# Reviewing a minibinder against RuvC

The binder covers a surface of the crossover junction endodeoxyribonuclease RuvC, from Corynebacterium jeikeium, where a C-terminal helix exposes nonpolar side chains beside several charged ones. The starting design is an 88-residue minibinder that meets this surface through helices 1 and 3.

Target sequence: MGIDPGLTRCGLSVVQAGKGRAVYPVAVGVVRTPSDMPVEQRLNKLFDAVEQWFDDYQPHVVALERVFERSNVSTVMNTAHASGVLMLAAARRGVDVHMYTPSEVKKSISGNGRADKAQMTRMITRILGLSEAPKPPDAADALALAVCHCWRAPLNHLVKGKL

Starting design: SPYYTEEEQDKIINNLMDFIREVYEIIQSGKKPSSEKIEKIIKNLESFYKKITIIREINKGKDEELVKEADEYLKAISNALKYFRKLQ

Predicted structure:
Amino acid sequence: MGIDPGLTRCGLSVVQAGKGRAVYPVAVGVVRTPSDMPVEQRLNKLFDAVEQWFDDYQPHVVALERVFERSNVSTVMNTAHASGVLMLAAARRGVDVHMYTPSEVKKSISGNGRADKAQMTRMITRILGLSEAPKPPDAADALALAVCHCWRAPLNHLVKGKL
Amino acid sequence: SPYYTEEEQDKIINNLMDFIREVYEIIQSGKKPSSEKIEKIIKNLESFYKKITIIREINKGKDEELVKEADEYLKAISNALKYFRKLQ
């Protein structure tokens, strides 16, 4: 399950790994919370939505985007709050959490850690065999995280040596 | 070549990731491959180990994030080699 954390808009996705590099879309969505709602209520709404997705799809792992300290303080803090709620929801379900930087995702998907948004969206659309580009952009970002994790999971298992 | 361009490095890493996936699927199947296939897998893993070692050295002191990734690749390759060598 790929999650692009954000308090106003949080992208959610589920993909299924196939043989080789094959990946199949299962679900994609965006959770929105009103900006005039108190932050704790927005976080509760996000938690409830993610709990519903866990119930519906029963993912084994969650791939989160790692928060990067480049925005204004308010935006970074809200994203960190959302990420914390998502990690808590995963932990309560025994779902493993893996975090990826935007550069790691871009490098995995396109071979270029500096790919622009349009290139990433085109690559994800092609990789997943979608008839049209995912909208909004938060959905495309969530799908990219899920695919990135699917393609790195074999490496992660071999690194741990649990063979 | 003892040196790789950035494009060649990316290609080597992408090919390794594809091969790692194939190797992991074999391990997860629980089925022992033929001795000939085991030998080819070991030779290919050894080849990748050499290539990733070169990539690590090229980027040392320059791209430390890639050095950390290369260390993960080398550890994965080493663990896979240990697995298949035991099957010989």
């Amino acid at each position: 399950m790929g999650i692009d954390p954000g308090l106003t808009r949080c992208g959610l996705s589920v993909v299924q790994a196939g043989k080789g590099r094959a990946v199949y879309p299962v679900a994609v969505g965006v959770v929105r919370t009103p900006s005039d709602m108190p932050v704790e209520q927005r976080l509760n709404k996000l938690f409830d939505a993610v709990e519903q997705w866990f119930d519906d799809y029963q993912p084994h792992v969650v791939a989160l985007e790692r928060v990067f300290e480049r925005s204004n303080v308010s935006t970074v803090m809200n994203t960190a709050h959302a990420s914390g709620v998502l990690m808590l929801a995963a932990a309560r379900r025994g779902v493993d959490v893996h975090m990826y930087t935007p550069s790691e995702v871009k490098k995995s998907i396109s071979g270029n850690g500096r790919a622009d948004k349009a290139q990433m969206t085109r690559m994800i659309t092609r990789i997943l065999g979608l008839s049209e580009a995912p909208k909004p952009p938060d959905a495309a970002d969530a799908l990219a995280l899920a695919v990135c994790h699917c393609w790195r999971a074999p490496l992660n298992h071999l690194v741990k040596g649990k063979l | 070549s003892p040196y790789y361009t950035e494009e060649e490095q990316d290609k080597i890493i992408n090919n390794l990731m594809d091969f790692i996936r194939e190797v992991y699927e074999i391990i997860q199947s629980g089925k022992k491959p033929s001795s000939e296939k085991i030998e080819k897998i070991i030779k290919n893993l050894e080849s990748f180990y050499k290539k990733i070692t070169i990539i690590r050295e090229i980027n040392k002191g320059k791209d430390e994030e890639l050095v950390k990734e290369a260390d993960e690749y080398l550890k994965a390759i080493s663990n896979a080699l240990k697995y298949f060598r035991k099957l010989q």

All structures and binding outcomes here are predictions from modelled interfaces, not measurements. Each step changes the template, meaning the best design so far. Target residues are marked as such, and all others belong to the binder.

## Step 1: R21->L + Y24->W + Y73->I

With these changes applied, predicted binding is roughly maintained, and the template stays. L21 keeps target G20 and R21 but gives up target W151 and P154. W24 adds target L163, and I73 still meets target L155. Gains and losses may cancel.

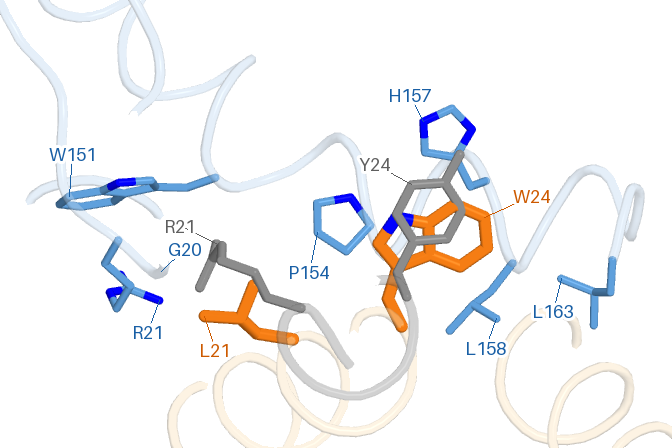
R21->L and Y24->W near target R21, P154 and L163, with old side chains gray, new ones orange and target residues blue. Throughout, dashed lines are the polar contacts of just the one model drawn; the text follows the consensus of the predictions, so the two can differ.

## Step 2: K68->Y

Computed affinity following K68->Y is about level with the template's, so the change is dropped. The lysine on helix 3 has no stable partner, and the tyrosine only grazes target E104. Elsewhere, binder R21 loses its packing against target W151.

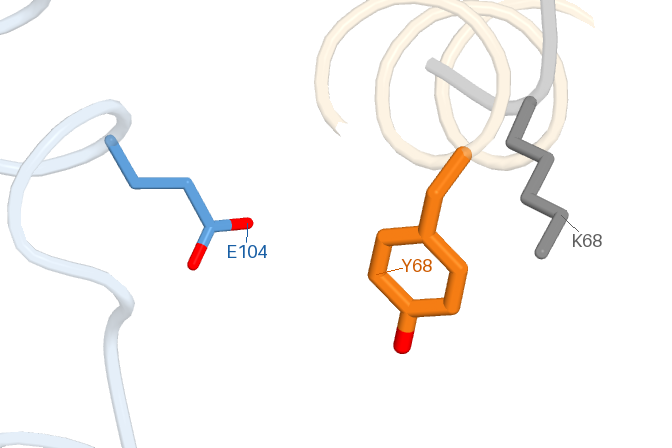
K68->Y beside target E104.

## Step 3: R21->W

Judged against the template, the R21->W variant's predicted hold is firmer, and it becomes the template. On helix 1, tryptophan keeps the arginine's contacts with target G20, R21, W151 and P154, including the hydrogen bond to the backbone of target W151. It probably helps by filling the same site without placing a positive charge beside target R21. D10 also gains contacts with target K107 and G113, while Y24 loses target L158.

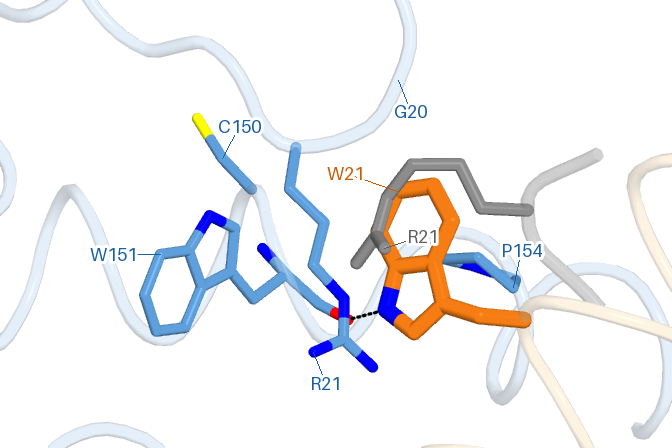
R21->W among target G20, R21, W151 and P154.

## Step 4: L66->E + K68->Y + E69->M

Modelled engagement of the target intensifies, and all three changes carry forward. Where L66 only brushes target K107, E66 forms a salt bridge with it and a hydrogen bond to target S103. Y68 replaces a like-charge approach to target R66 with packing against target R66, F68 and T101. M69 gives up a salt bridge to target K107 but removes a negative charge beside target E104. Unchanged E65 gains hydrogen bonds to target T101 and S103.

K68->Y alone is neutral in step 2, so its new contacts may depend on its neighbours. No single change can take the credit.

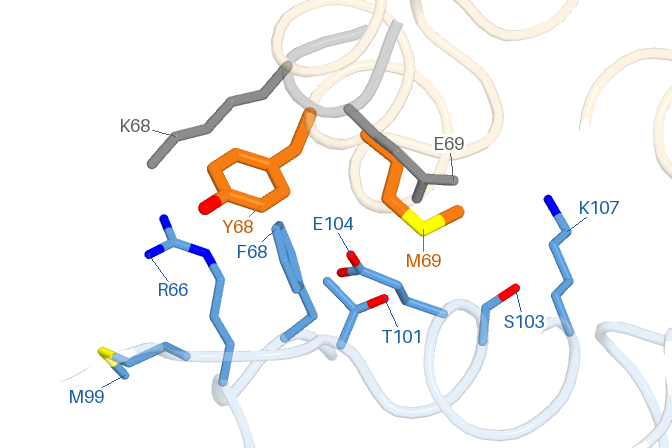
E69->M and K68->Y near target R66, F68, T101 and E104.

## Step 5: E6->W + I20->E + Y68->D

With these changes, the modelled complex seems far more loosely bound, and the template stays. The variant cannot be placed reliably, so its contacts are unknown. In the template, E6 pairs with target R114, I20 lies against target P154, L155 and L158, and Y68 covers target R66, F68 and T101. Burying a charge at position 20 is plausibly costly, but any of the three could contribute.

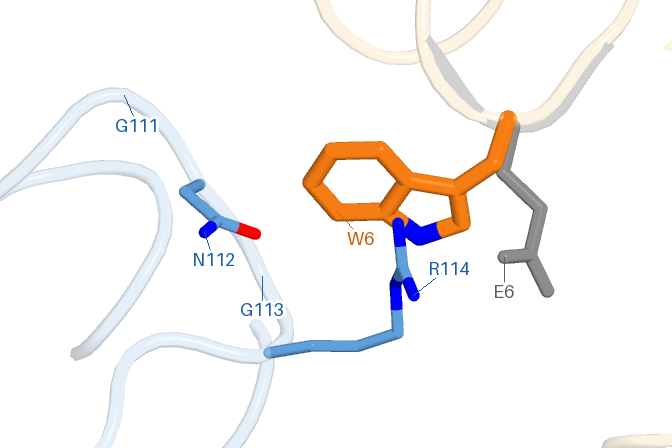
E6->W near target G111 to R114, with the variant laid onto the template's pose.

## Step 6: E6->N + E64->P + Y73->F

Under these changes, predicted affinity holds about steady, and none is kept. N6 still touches target R114 without the salt bridge, and F73 keeps target L155 without the hydrogen bond to target R152. Position 64 remains marginal. Neither polar link looks essential here.

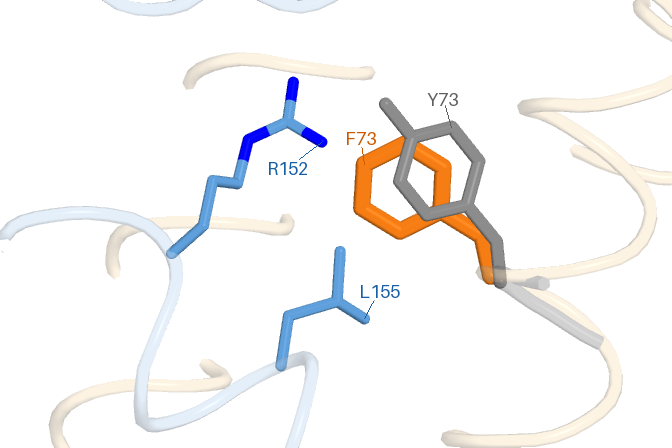
Y73->F beside target R152 and L155.

## Step 7: I13->L + E72->I

With this pair applied, binding is expected to stay much the same, and the template stands. Glancing contacts become fuller ones, L13 against target K107 and I72 against target L155, yet the added packing brings no evident benefit.

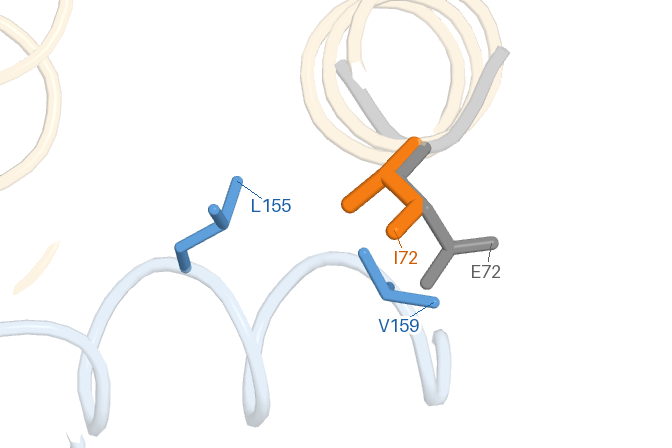
E72->I near target L155 and V159.

## Step 8: I13->E + Y24->H + E64->P

Computed affinity increases relative to the template, and this variant replaces it. E13 turns a faint contact with target K107 into a salt bridge. H24 keeps the tyrosine's packing against target P154 and H157 and adds a hydrogen bond to the latter. P64 settles against target F68, which the glutamate only skims. The new polar pairings are plausible contributors, though neither is isolated.

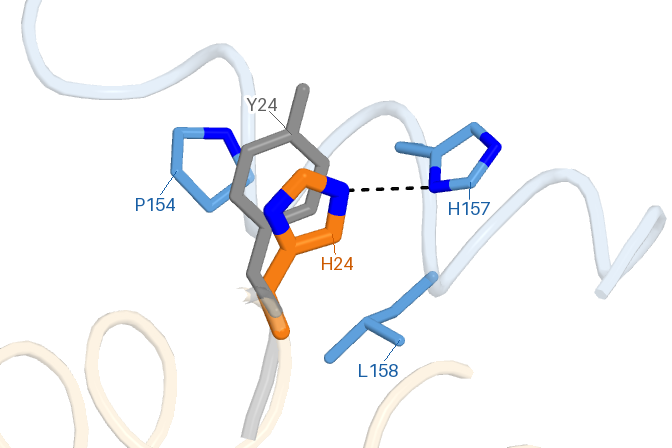
Y24->H beside target P154, H157 and L158.

## Step 9: I27->E + E66->Q + M69->Y

This variant's predicted hold is looser than the template's, so it is set aside. E27 puts a charge against nonpolar target L163. Q66 hydrogen-bonds to target S103 and K107 but cannot form the salt bridge. Y69 adds hydrogen bonds to target T101 and E104, while H24 loses target H157. The new bonds apparently do not repay the losses.

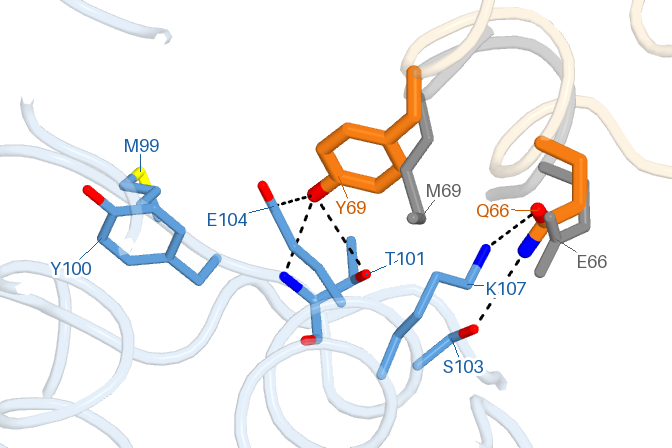
M69->Y and E66->Q near target T101, S103, E104 and K107.

## Step 10: W21->L

Modelled engagement by the W21->L variant wanes, and tryptophan stays. Leucine retains only target P154, losing target G20, R21 and W151, and the salt bridge from D18 to target R21 also goes. Leucine seems too small to span the site, and its side chain cannot donate a hydrogen bond.

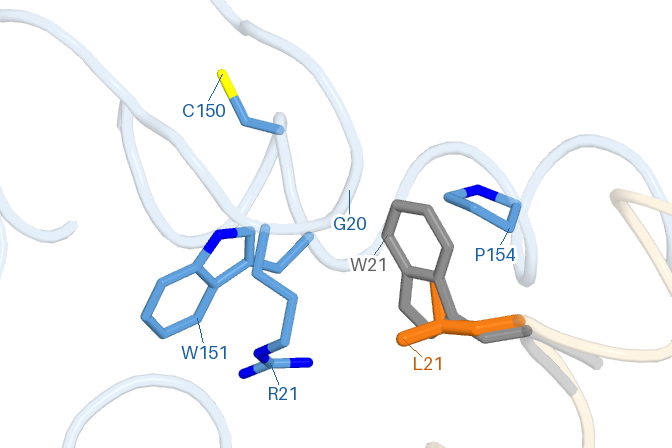
W21->L among target G20, R21, W151 and P154.

## Step 11: W21->D + Q28->N

With this pair, the complex is predicted to be more loosely bound, and the template stands. Aspartate could in principle pair with target R21, but it makes only slight contact with target P154, and D18 again loses its salt bridge. Position 28 skims target H157 either way, so the missing ring is the likelier cause.

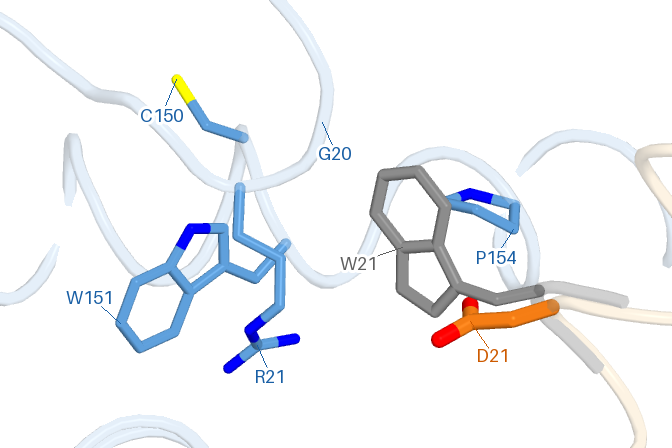
W21->D among target G20, R21, W151 and P154.

## Step 12: E6->R + E65->V + N79->L

Under these changes, computed affinity goes down sharply, and none is kept. R6 trades a salt bridge with target R114 for a like charge near target K107. V65 cannot make the glutamate's hydrogen bonds to target T101 and S103. L79 touches target V159 and L163 but loses the asparagine's bonds to the backbone of target L158 and V159. Each change removes polar links, so the cost may be shared.

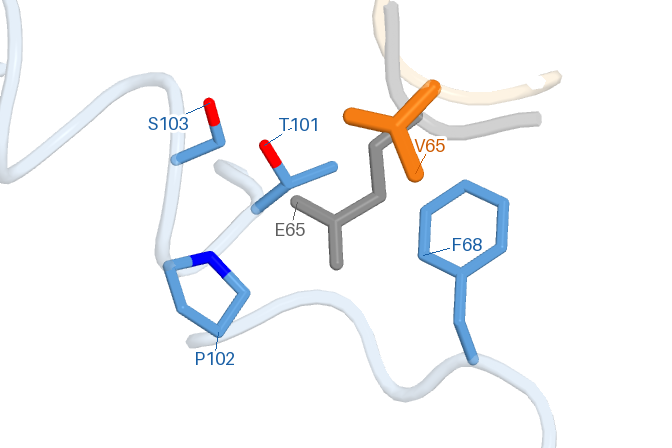
E65->V near target F68, T101 and S103.

## Step 13: P64->M + A76->V

With this pair applied, predicted binding is greatly reduced, and the template stays. M64 keeps little of the proline's contact with target F68. V76 reaches target L155 and V159 as well as the alanine's partner, target L158. However, I20 loses target L158, and both K75 and N79 lose contacts with target V159.

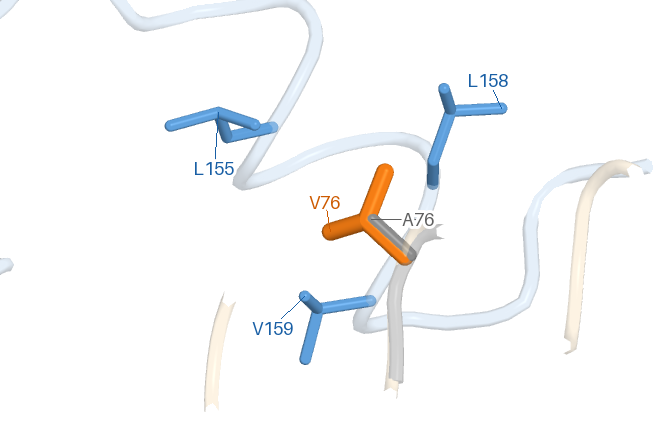
A76->V against target L155, L158 and V159.

## Step 14: A76->V

Computed affinity following A76->V alone decreases steeply, so alanine stays. Valine again touches more of the target while its neighbours lose contacts: I20 with target L158, K75 with target V159, and N79 with target G161. The branched side chain probably props the helices apart, which could also account for step 13.

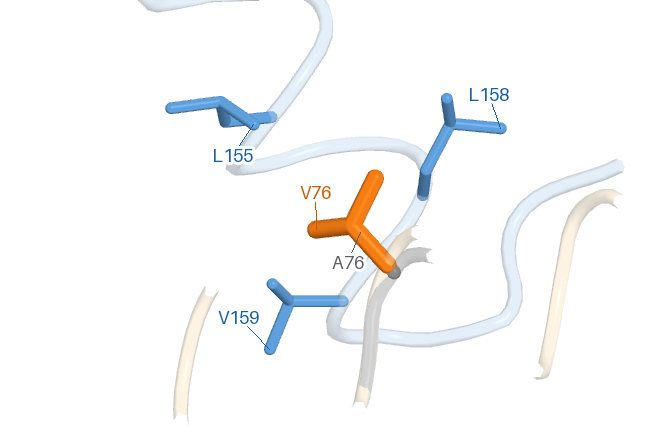
A76->V as a single change, beside target L155, L158 and V159.

## Step 15: D10->S + M69->I

Judged against the template, this variant's modelled hold is firmer, and both changes carry forward. I69 contacts target S103, E104 and K107, where methionine meets only target E104. S10 merely brushes target G111, giving up salt bridges to target K107 and R114 and a backbone bond to target G113. A better fit at position 69 may outweigh those losses, but the changes are not separated.

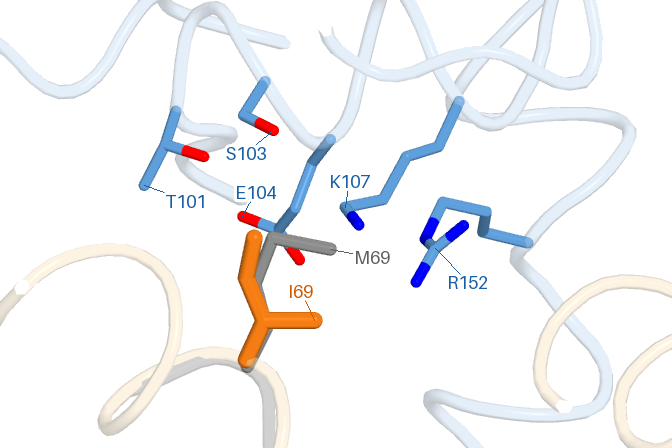
M69->I near target S103, E104 and K107.

## Step 16: D18->N + Y68->N + I69->M

Predicted engagement wanes greatly, and the template is retained. N18 reduces the salt bridge with target R21 to a hydrogen bond. N68 loses all of the tyrosine's packing, and M69 falls back to target E104 alone. E65 and E66 also lose their bonds to target S103, suggesting that this stretch of helix 3 loosens as a unit.

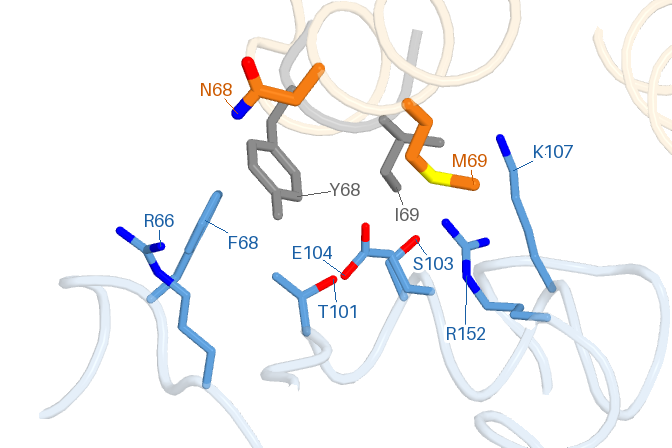
I69->M and Y68->N near target R66, F68, T101 and E104.

## Step 17: E65->L + Y73->D

With this pair, the modelled complex seems far more loosely bound, and neither change is kept. L65 still touches target F68 and S103 but loses the glutamate's hydrogen bonds. D73 hardly reaches target R152 and L155, the tyrosine's partners. Variants carrying isoleucine or phenylalanine at position 73 hold level, so lost nonpolar bulk may matter alongside the bonds at position 65.

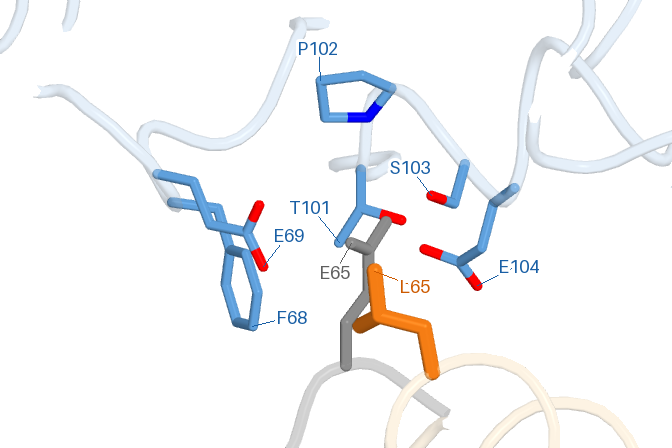
E65->L near target F68, T101 and S103.

## Step 18: D18->E

Under D18->E, expected affinity holds about steady, and the template stays. Both acids form the salt bridge with target R21, whose flexible side chain presumably accommodates either length.

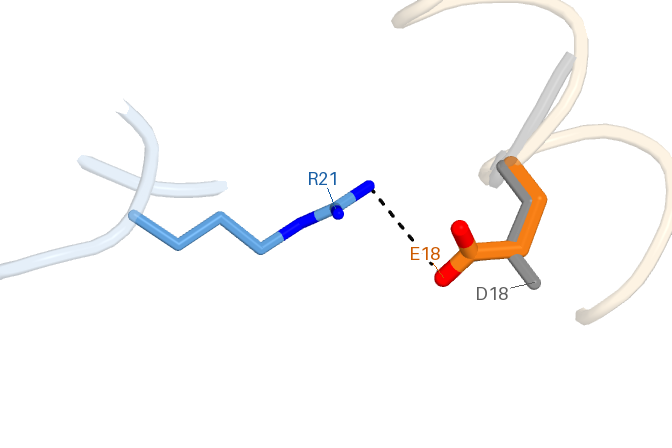
D18->E beside target R21.

## The resulting design

The best design comes from step 15 and carries D10->S + I13->E + R21->W + Y24->H + E64->P + L66->E + K68->Y + E69->I. It is predicted to bind far better than the start, and its interface is modelled with confidence.

Final sequence: SPYYTEEEQSKIENNLMDFIWEVHEIIQSGKKPSSEKIEKIIKNLESFYKKITIIREINKGKDPEEVYIADEYLKAISNALKYFRKLQ

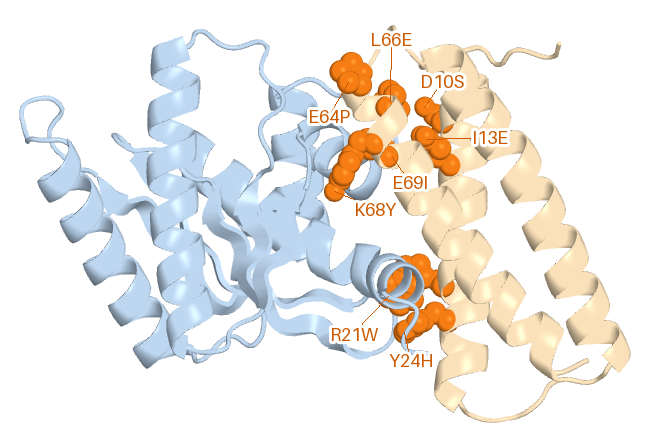
The final complex, with the target pale blue, the binder pale orange and side chains that differ from the start as orange spheres.

## What this target wants

On helix 1, the predictions favor tryptophan at position 21, spanning target G20, R21, W151 and P154. Single changes place it above both arginine and leucine. Either acid serves at position 18, opposite target R21.

Along the target's C-terminal helix and tail, the favored designs keep nonpolar I20 and I27, histidine at 24, a sizeable hydrophobic side chain at 73, and N79 bonding to the target backbone. Position 76 appears to need a small residue, since valine alone carries a large predicted cost.

Around target T101 to K107, the predictions favor glutamates at 13 and 66 for target K107, hydrogen bonds from E65, and packing from Y68 and I69. These preferences, like most along the C-terminal helix, come from grouped changes and are less certain individually.

The predictions argue against charges on the nonpolar patch, like charges beside target R21 or E104, and hydrophobic replacements for E65 or N79. They also disfavor added bulk that wins contacts for one residue at the expense of its neighbours.